The starting design is a nanobody that sits against a cyanobacterial type II toxin-antitoxin HicA family toxin, using both its CDR loops and its framework. All structures and binding outcomes here are computed predictions, not laboratory measurements.

Target: MPKKIRELKQMLRKAGFIQKPGKGSHTNWTHFLYSGRVTVSGKDKTDAKPYQEKEVIKAIQEVSRKQENEEN

Starting nanobody: QVQLVESGGGMVQPGGSLRLSCAASGFTFSSYSMSWVRRAPGKGPEWVSTINAVDGAINYADSVKGRFTISRDNAKNTLYLQMNSLKPEDTALYYCAANSHYSDEFHWGQGTQVTVSS

Predicted structure:
């Protein structure tokens, strides 16, 4: 069962990502341990596409690894 | 000139409480998302909690949920962290961080030390 866009956004918030505005239905998400940004397109109640869920999960995993391993 | 100054750290026994403050100046405080981040000895920085500028949404790391409470007072340009039921694992240097809603601008304070030890 696909997640809703709202659910992807909540996953990002719970991992410490901060929402910033984007164009149209896009939102941009940043984290101090993440070197890029995650762009989430689509309205909150619509279904996320598999690639969107995969990108969100990968970003959260990268942040989690850096919290365990980063010195200074 | 942007400035973030944390205070309220100290030494407490396990189970104790502390309240951290972060005084902000040099930017429009209400337009920034504010976070607490901590660095324990020998570890990388760990996100603790964020209060979002736009919708006021509050989120916590699982390790502190139910024990810590983040809040902000936009009239005083101050961010707070109420820490209850402290554990030795909470020992760290605690930083206040500010992230602009509209840009990539990002600022850190110098940190305040929290030590939880019997």
């Amino acid at each position: 069962m696909p997640k809703k866009i709202r659910e992807l956004k909540q996953m990002l918030r719970k991992a410490g990502f901060i929402q910033k505005p984007g164009k149209g239905s896009h939102t941009n998400w940043t984290h101090f341990l993440y070197s890029g940004r995650v762009t989430v397109s689509g309205k909150d109640k619509t279904d996320a596409k598999p690639y969107q869920e995969k990108e969100v999960i990968k970003a959260i995993q990268e942040v989690s690894r850096k919290q365990e391993n980063e010195e200074n | 000139q942007v400035q973030l100054v944390e205070s309220g750290g100290g030494m407490v026994q396990p189970g104790g409480s502390l309240r951290l403050s972060c005084a902000a100046s040099g930017f429009t405080f209400s337009s920034y998302s504010m976070s607490w981040v901590r660095r324990a000895p020998g570890k990388g920085p760990e996100w603790v909690s964020t209060i979002n500028a736009v919708d006021g949404a509050i989120n916590y790391a699982d390790s502190v949920k139910g024990r810590f409470t983040i809040s902000r007072d936009n009239a005083k340009n101050t961010l707070y962290l109420q820490m209850n039921s402290l554990k030795p694992e909470d020992t760290a240097l605690y930083y206040c961080a500010a992230n602009s809603h509209y840009s990539d601008e990002f600022h850190w304070g110098q940190g305040t030390q929290v030590t939880v030890s019997s």

Numbering runs sequentially along each chain, without an antibody scheme. The binder's framework residues V37, P45, W47 and W108 join F106 of CDR3 around the target's F32. CDR3 also meets the target loop bearing I18, K20 and P21, while CDR2 reaches the target's helical R13.

What happens with N59→R, at a CDR2 residue lying against the target's R13? The design ranks far worse, and no reliable pose emerges. Repulsion between the two arginines is a plausible cause.

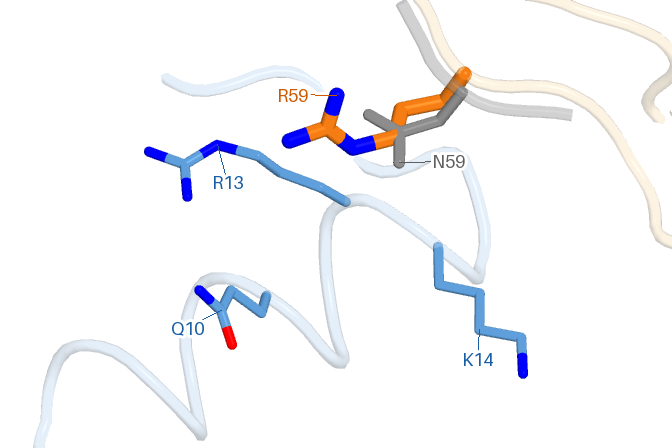
N59→R near target Q10, R13 and K14, with the old side chain gray, the new one orange and target residues blue. Here and below, any dashes link polar atoms that lie close in one sampled model; the text follows the consensus of the predictions, so the two can differ.

How does D104→Q fare, where the CDR3 aspartate only grazes the target's K20? It is predicted to improve binding and becomes the current lead. The glutamine brushes target T30, G36 and R37, and binder F106 gains contact with target I18, T30 and H31. Removing the charge may let CDR3 settle closer.

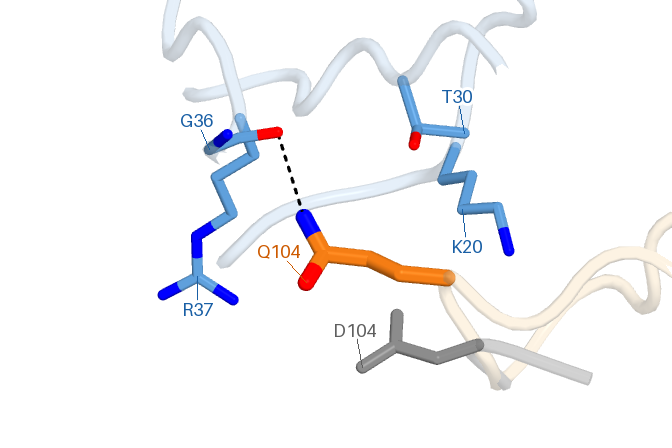
D104→Q with target K20, T30, G36 and R37.

What does F106→Y do, adding a hydroxyl to the ring now touching target I18, T30, H31 and F32? The modelled interaction gets stronger, and the mutation joins Q104 in the current lead. Tyrosine loses the T30 contact but hydrogen-bonds to the F32 backbone, which may help seat the ring.

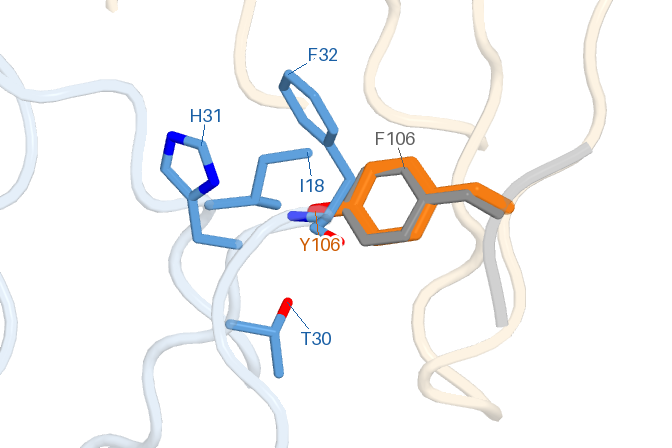
F106→Y with target I18, T30, H31 and F32.

Does S35→L matter, enlarging a CDR1 serine that scarcely reaches the target's I18? The ranking is essentially unchanged, so serine stays. Leucine does rest against I18, but binder N99 loses its contact there, perhaps offsetting the gain.

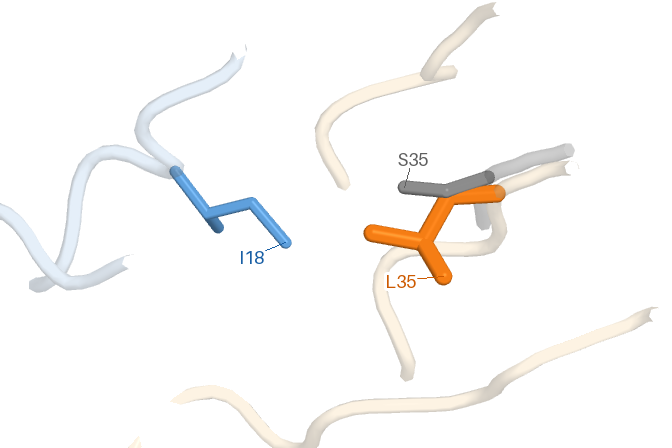
S35→L beside target I18.

What follows from Y106→N, which removes the ring lying against target I18, H31 and F32? This step is predicted to weaken binding greatly. Asparagine hydrogen-bonds to target K20 instead, apparently a poor exchange for the ring's broad contact.

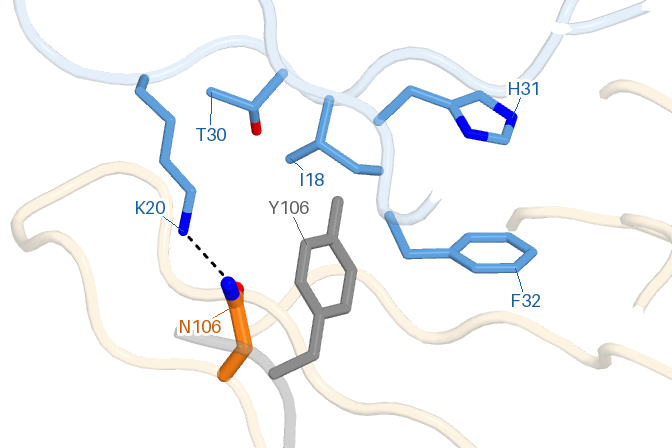
Y106→N with target I18, K20, T30, H31 and F32.

What of Y102→F with Y106→F, where the first CDR3 tyrosine skims target K20 and the second bonds to the target's F32 backbone? The pair ranks worse. F102 still skims K20, and F106 keeps the ring contacts without the hydrogen bond. That loss fits the earlier gain from tyrosine, though either mutation could contribute.

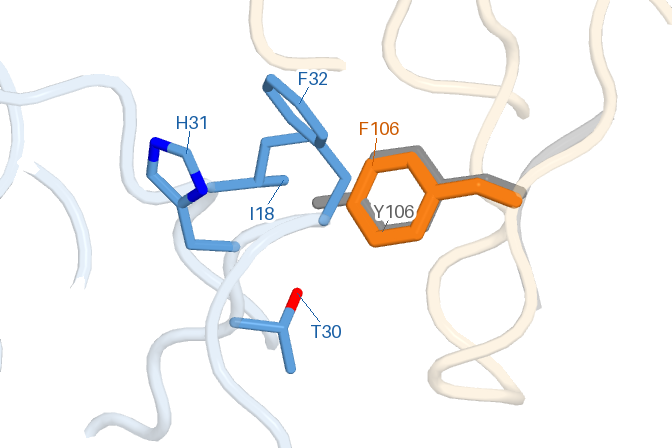
Y106→F with target I18, T30, H31 and F32.

How do N59→S and Q104→L fare, when the asparagine hydrogen-bonds to target Q10 and touches R13, and the glutamine touches target T30? Together they are predicted to impair binding. Serine keeps only R13, while leucine spreads over target T30, G36 and R37. The missing Q10 bond may matter, but this step cannot separate the mutations.

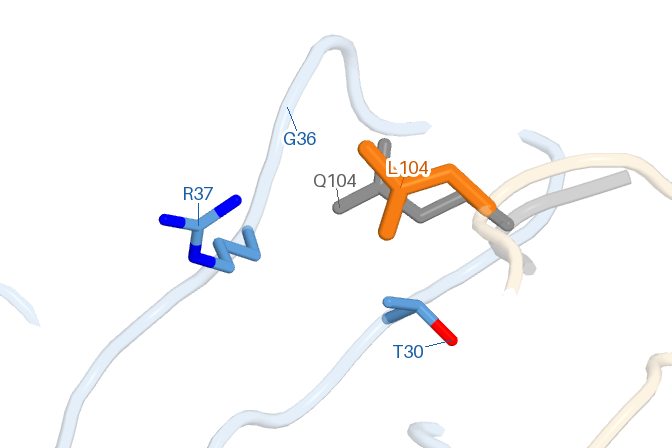
Q104→L with target T30, G36 and R37.

What comes of N99→D, at a CDR3 residue that touches target I18 and hydrogen-bonds to K20? The modelled interaction gets much weaker. Aspartate keeps I18 and forms a salt bridge with K20, so the contacts do not explain the result. Partly burying a charge may cost more than the bridge repays.

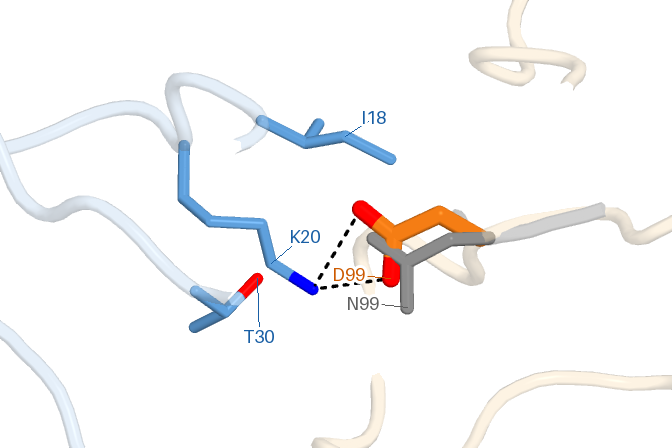
N99→D with target I18, K20 and T30.

How does Y106→L compare, putting a branched hydrophobic side chain where the ring meets target I18, H31 and F32? It ranks far worse than the current lead. Leucine retains only F32, suggesting that it lacks the reach and flat shape to span this patch.

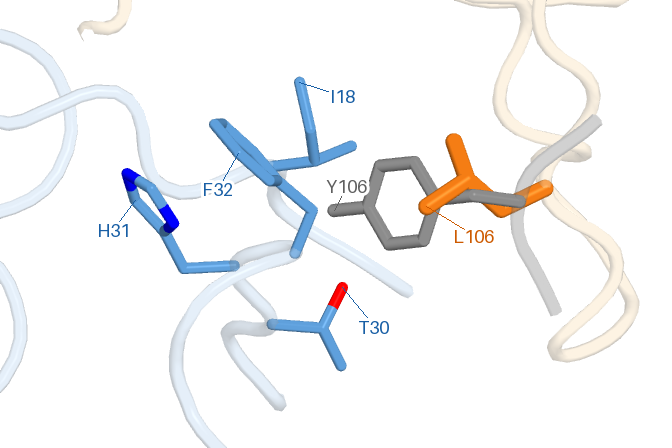
Y106→L with target I18, T30, H31 and F32.

What about N59→I with S103→D, where the asparagine meets target Q10 and R13 and the CDR3 serine's backbone bonds to target K20? The pair is predicted to impair binding severely. The R13 contact and backbone bond survive, but the Q10 bond goes. That loss, or the added charge in CDR3, could be responsible.

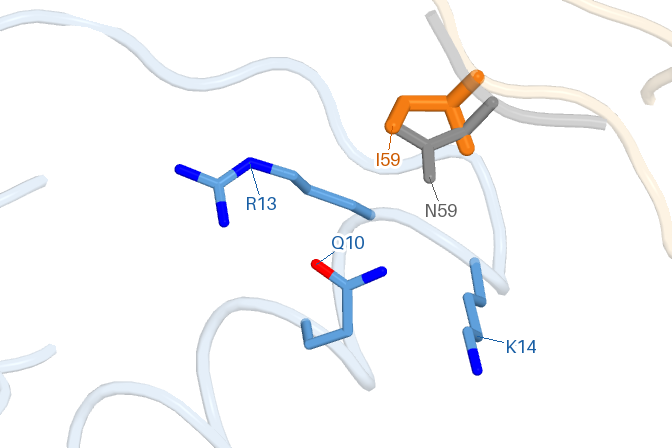
N59→I with target Q10, R13 and K14.

Where do S103→N and Y106→I lead, changing the serine bonded to target K20 and the ring over target I18, H31 and F32? The design ranks far worse. N103 preserves the backbone bond, whereas I106 reaches only F32. The resemblance to leucine points toward the missing ring, without isolating it.

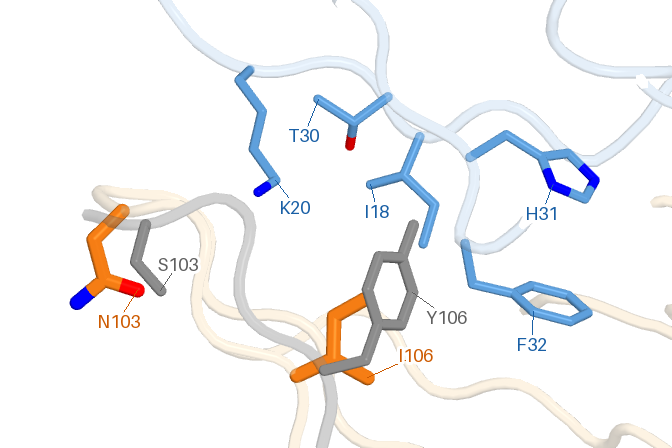
Y106→I and S103→N with target I18, K20, T30, H31 and F32.

What does A57→D bring to a CDR2 position just within reach of the target's R13? It is predicted to weaken binding. The aspartate forms a salt bridge with R13, but binder D55 loses its own, so the neighbouring acids probably compete for one partner.

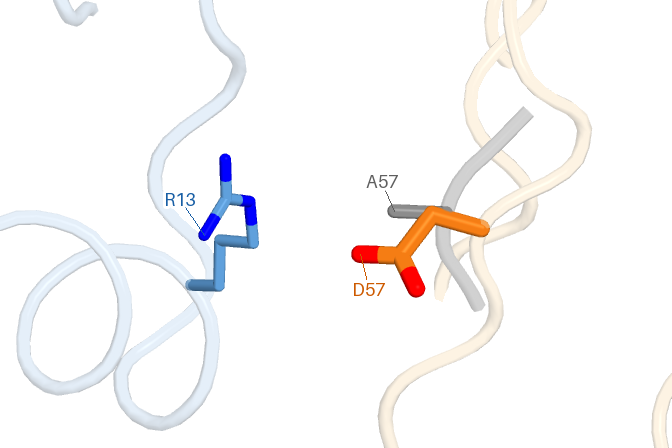
A57→D beside target R13.

How does Y106→K do, with a long, charged side chain replacing the ring against target I18, H31 and F32? The modelled interaction becomes far weaker, with no dependable pose. A flexible cation presumably suits this largely nonpolar patch poorly.

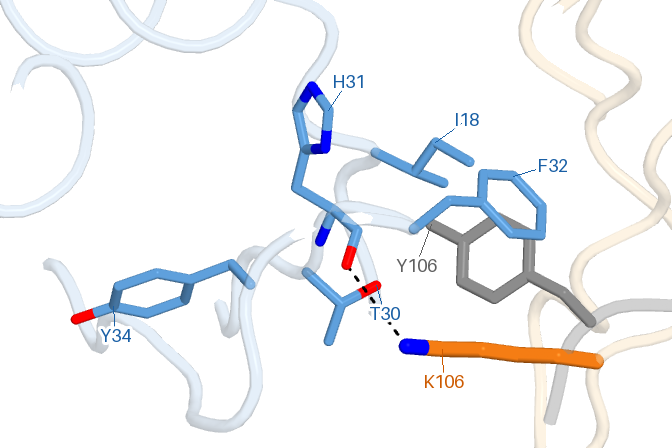
Y106→K with target I18, T30, H31, F32 and Y34.

And Y106→H, which offers those same target residues a different aromatic ring? It ranks far worse, and the binder cannot be placed with confidence. Histidine is smaller and more polar than tyrosine or phenylalanine, so aromaticity alone seems insufficient.

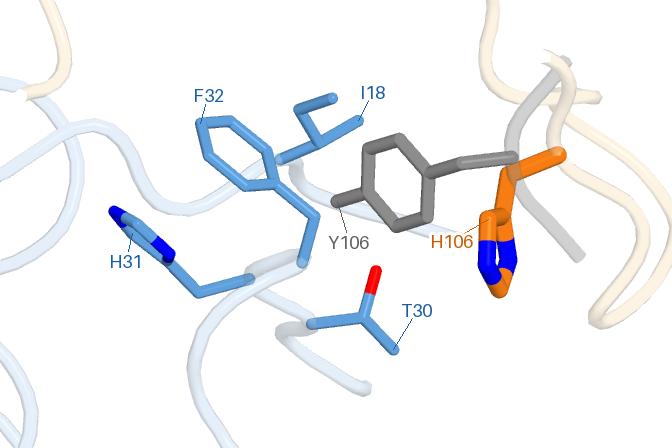
Y106→H with target I18, T30, H31 and F32.

What happens in CDR2 with V54→T and D55→L, where valine touches target Q19 and aspartate forms a salt bridge with target R13? This step is predicted to weaken binding sharply and leaves the pose uncertain. Losing the bridge is a reasonable explanation, although threonine may share the blame.

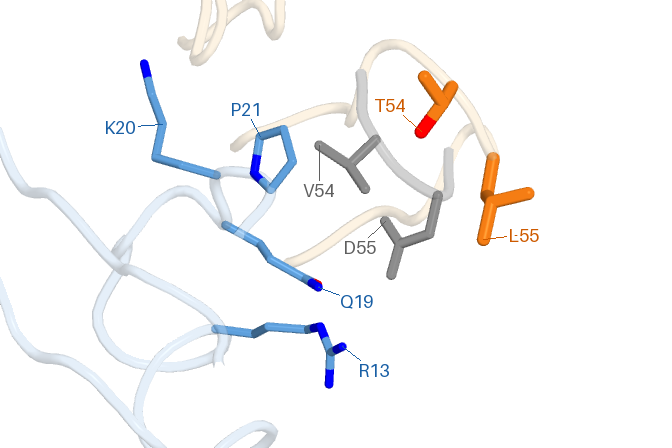
V54→T and D55→L, laid onto the earlier design's pose, with target R13, Q19, K20 and P21.

How do N52→T and Y106→R fare, changing a CDR2 residue that skims target I18 and Q19 along with the ring over target I18, H31 and F32? They rank far worse, with no trustworthy pose. Arginine may fail as lysine does, but threonine's share is unknown.

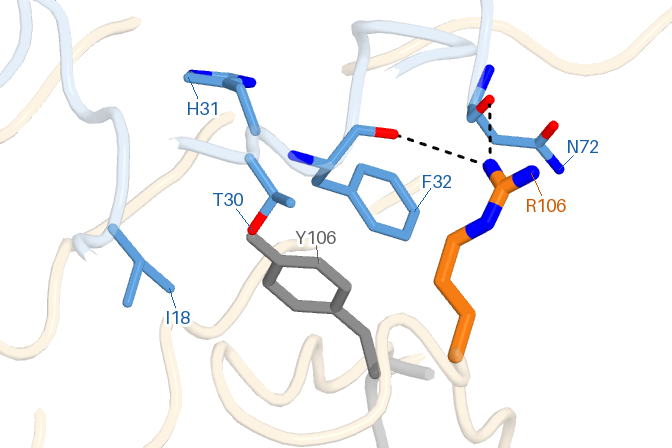
Y106→R with target I18, T30, H31, F32 and N72.

What comes of S100→W and H101→M in CDR3, where the serine's backbone bonds to target K20 and the histidine lies against target P21? The pair is predicted to strengthen binding and enters the current lead. W100 keeps the backbone bond, while M101 touches P21 and adds its own backbone bond to K20. Elsewhere, binder N52 gains a bond to the target's Q19 backbone, and Y106 loses its bond to the target's F32 backbone. The loop may fit better overall, though neither mutation can be credited alone.

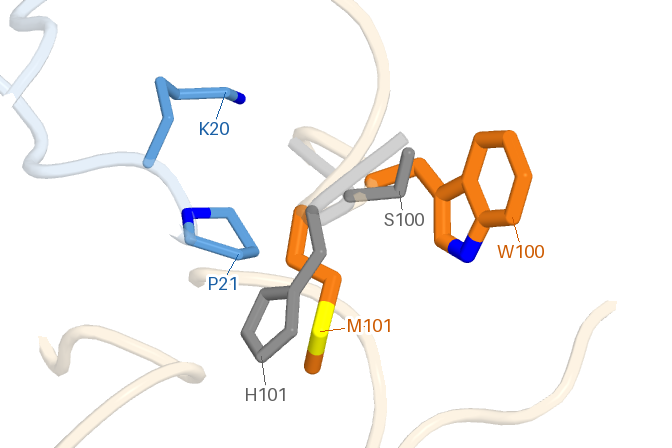
S100→W and H101→M with target K20 and P21.

Does A57→Y make a difference, at a CDR2 alanine now lacking any steady target contact? The design ranks about the same, and alanine stays. Tyrosine leans on target R13, a contact perhaps too peripheral to matter.

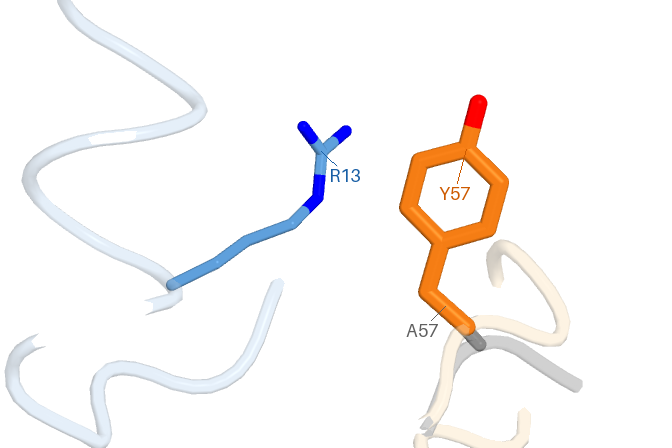
A57→Y beside target R13.

The best design overall carries D104→Q, F106→Y, S100→W and H101→M. It ranks far better than the start, and its interface is confidently predicted.

Final nanobody: QVQLVESGGGMVQPGGSLRLSCAASGFTFSSYSMSWVRRAPGKGPEWVSTINAVDGAINYADSVKGRFTISRDNAKNTLYLQMNSLKPEDTALYYCAANWMYSQEYHWGQGTQVTVSS

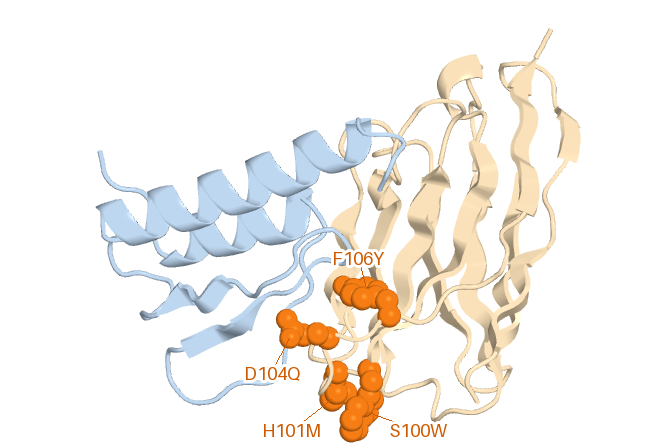
The final complex, with the target pale blue, the binder pale orange and side chains that differ from the start as orange spheres.

The predictions favor a binder that surrounds the target's F32 with hydrophobic framework residues (V37, P45, W47 and W108) and spans target I18, H31 and F32 with a six-membered aromatic ring at 106. Tyrosine does best there, although its hydrogen bond does not persist in the final design. In the rest of CDR3, they favor neutral N99 and Q104, the W100 and M101 pair, and backbone hydrogen bonds to target K20. In CDR2, they support keeping N59 and, less certainly, V54 and D55.

They argue against aliphatic, small polar or positive side chains at binder position 106, arginine at 59, and aspartate at 57, 99 or 104, even where it could pair with a positive charge on the target. Extra bulk at binder positions 35 and 57 adds contact without a predicted benefit.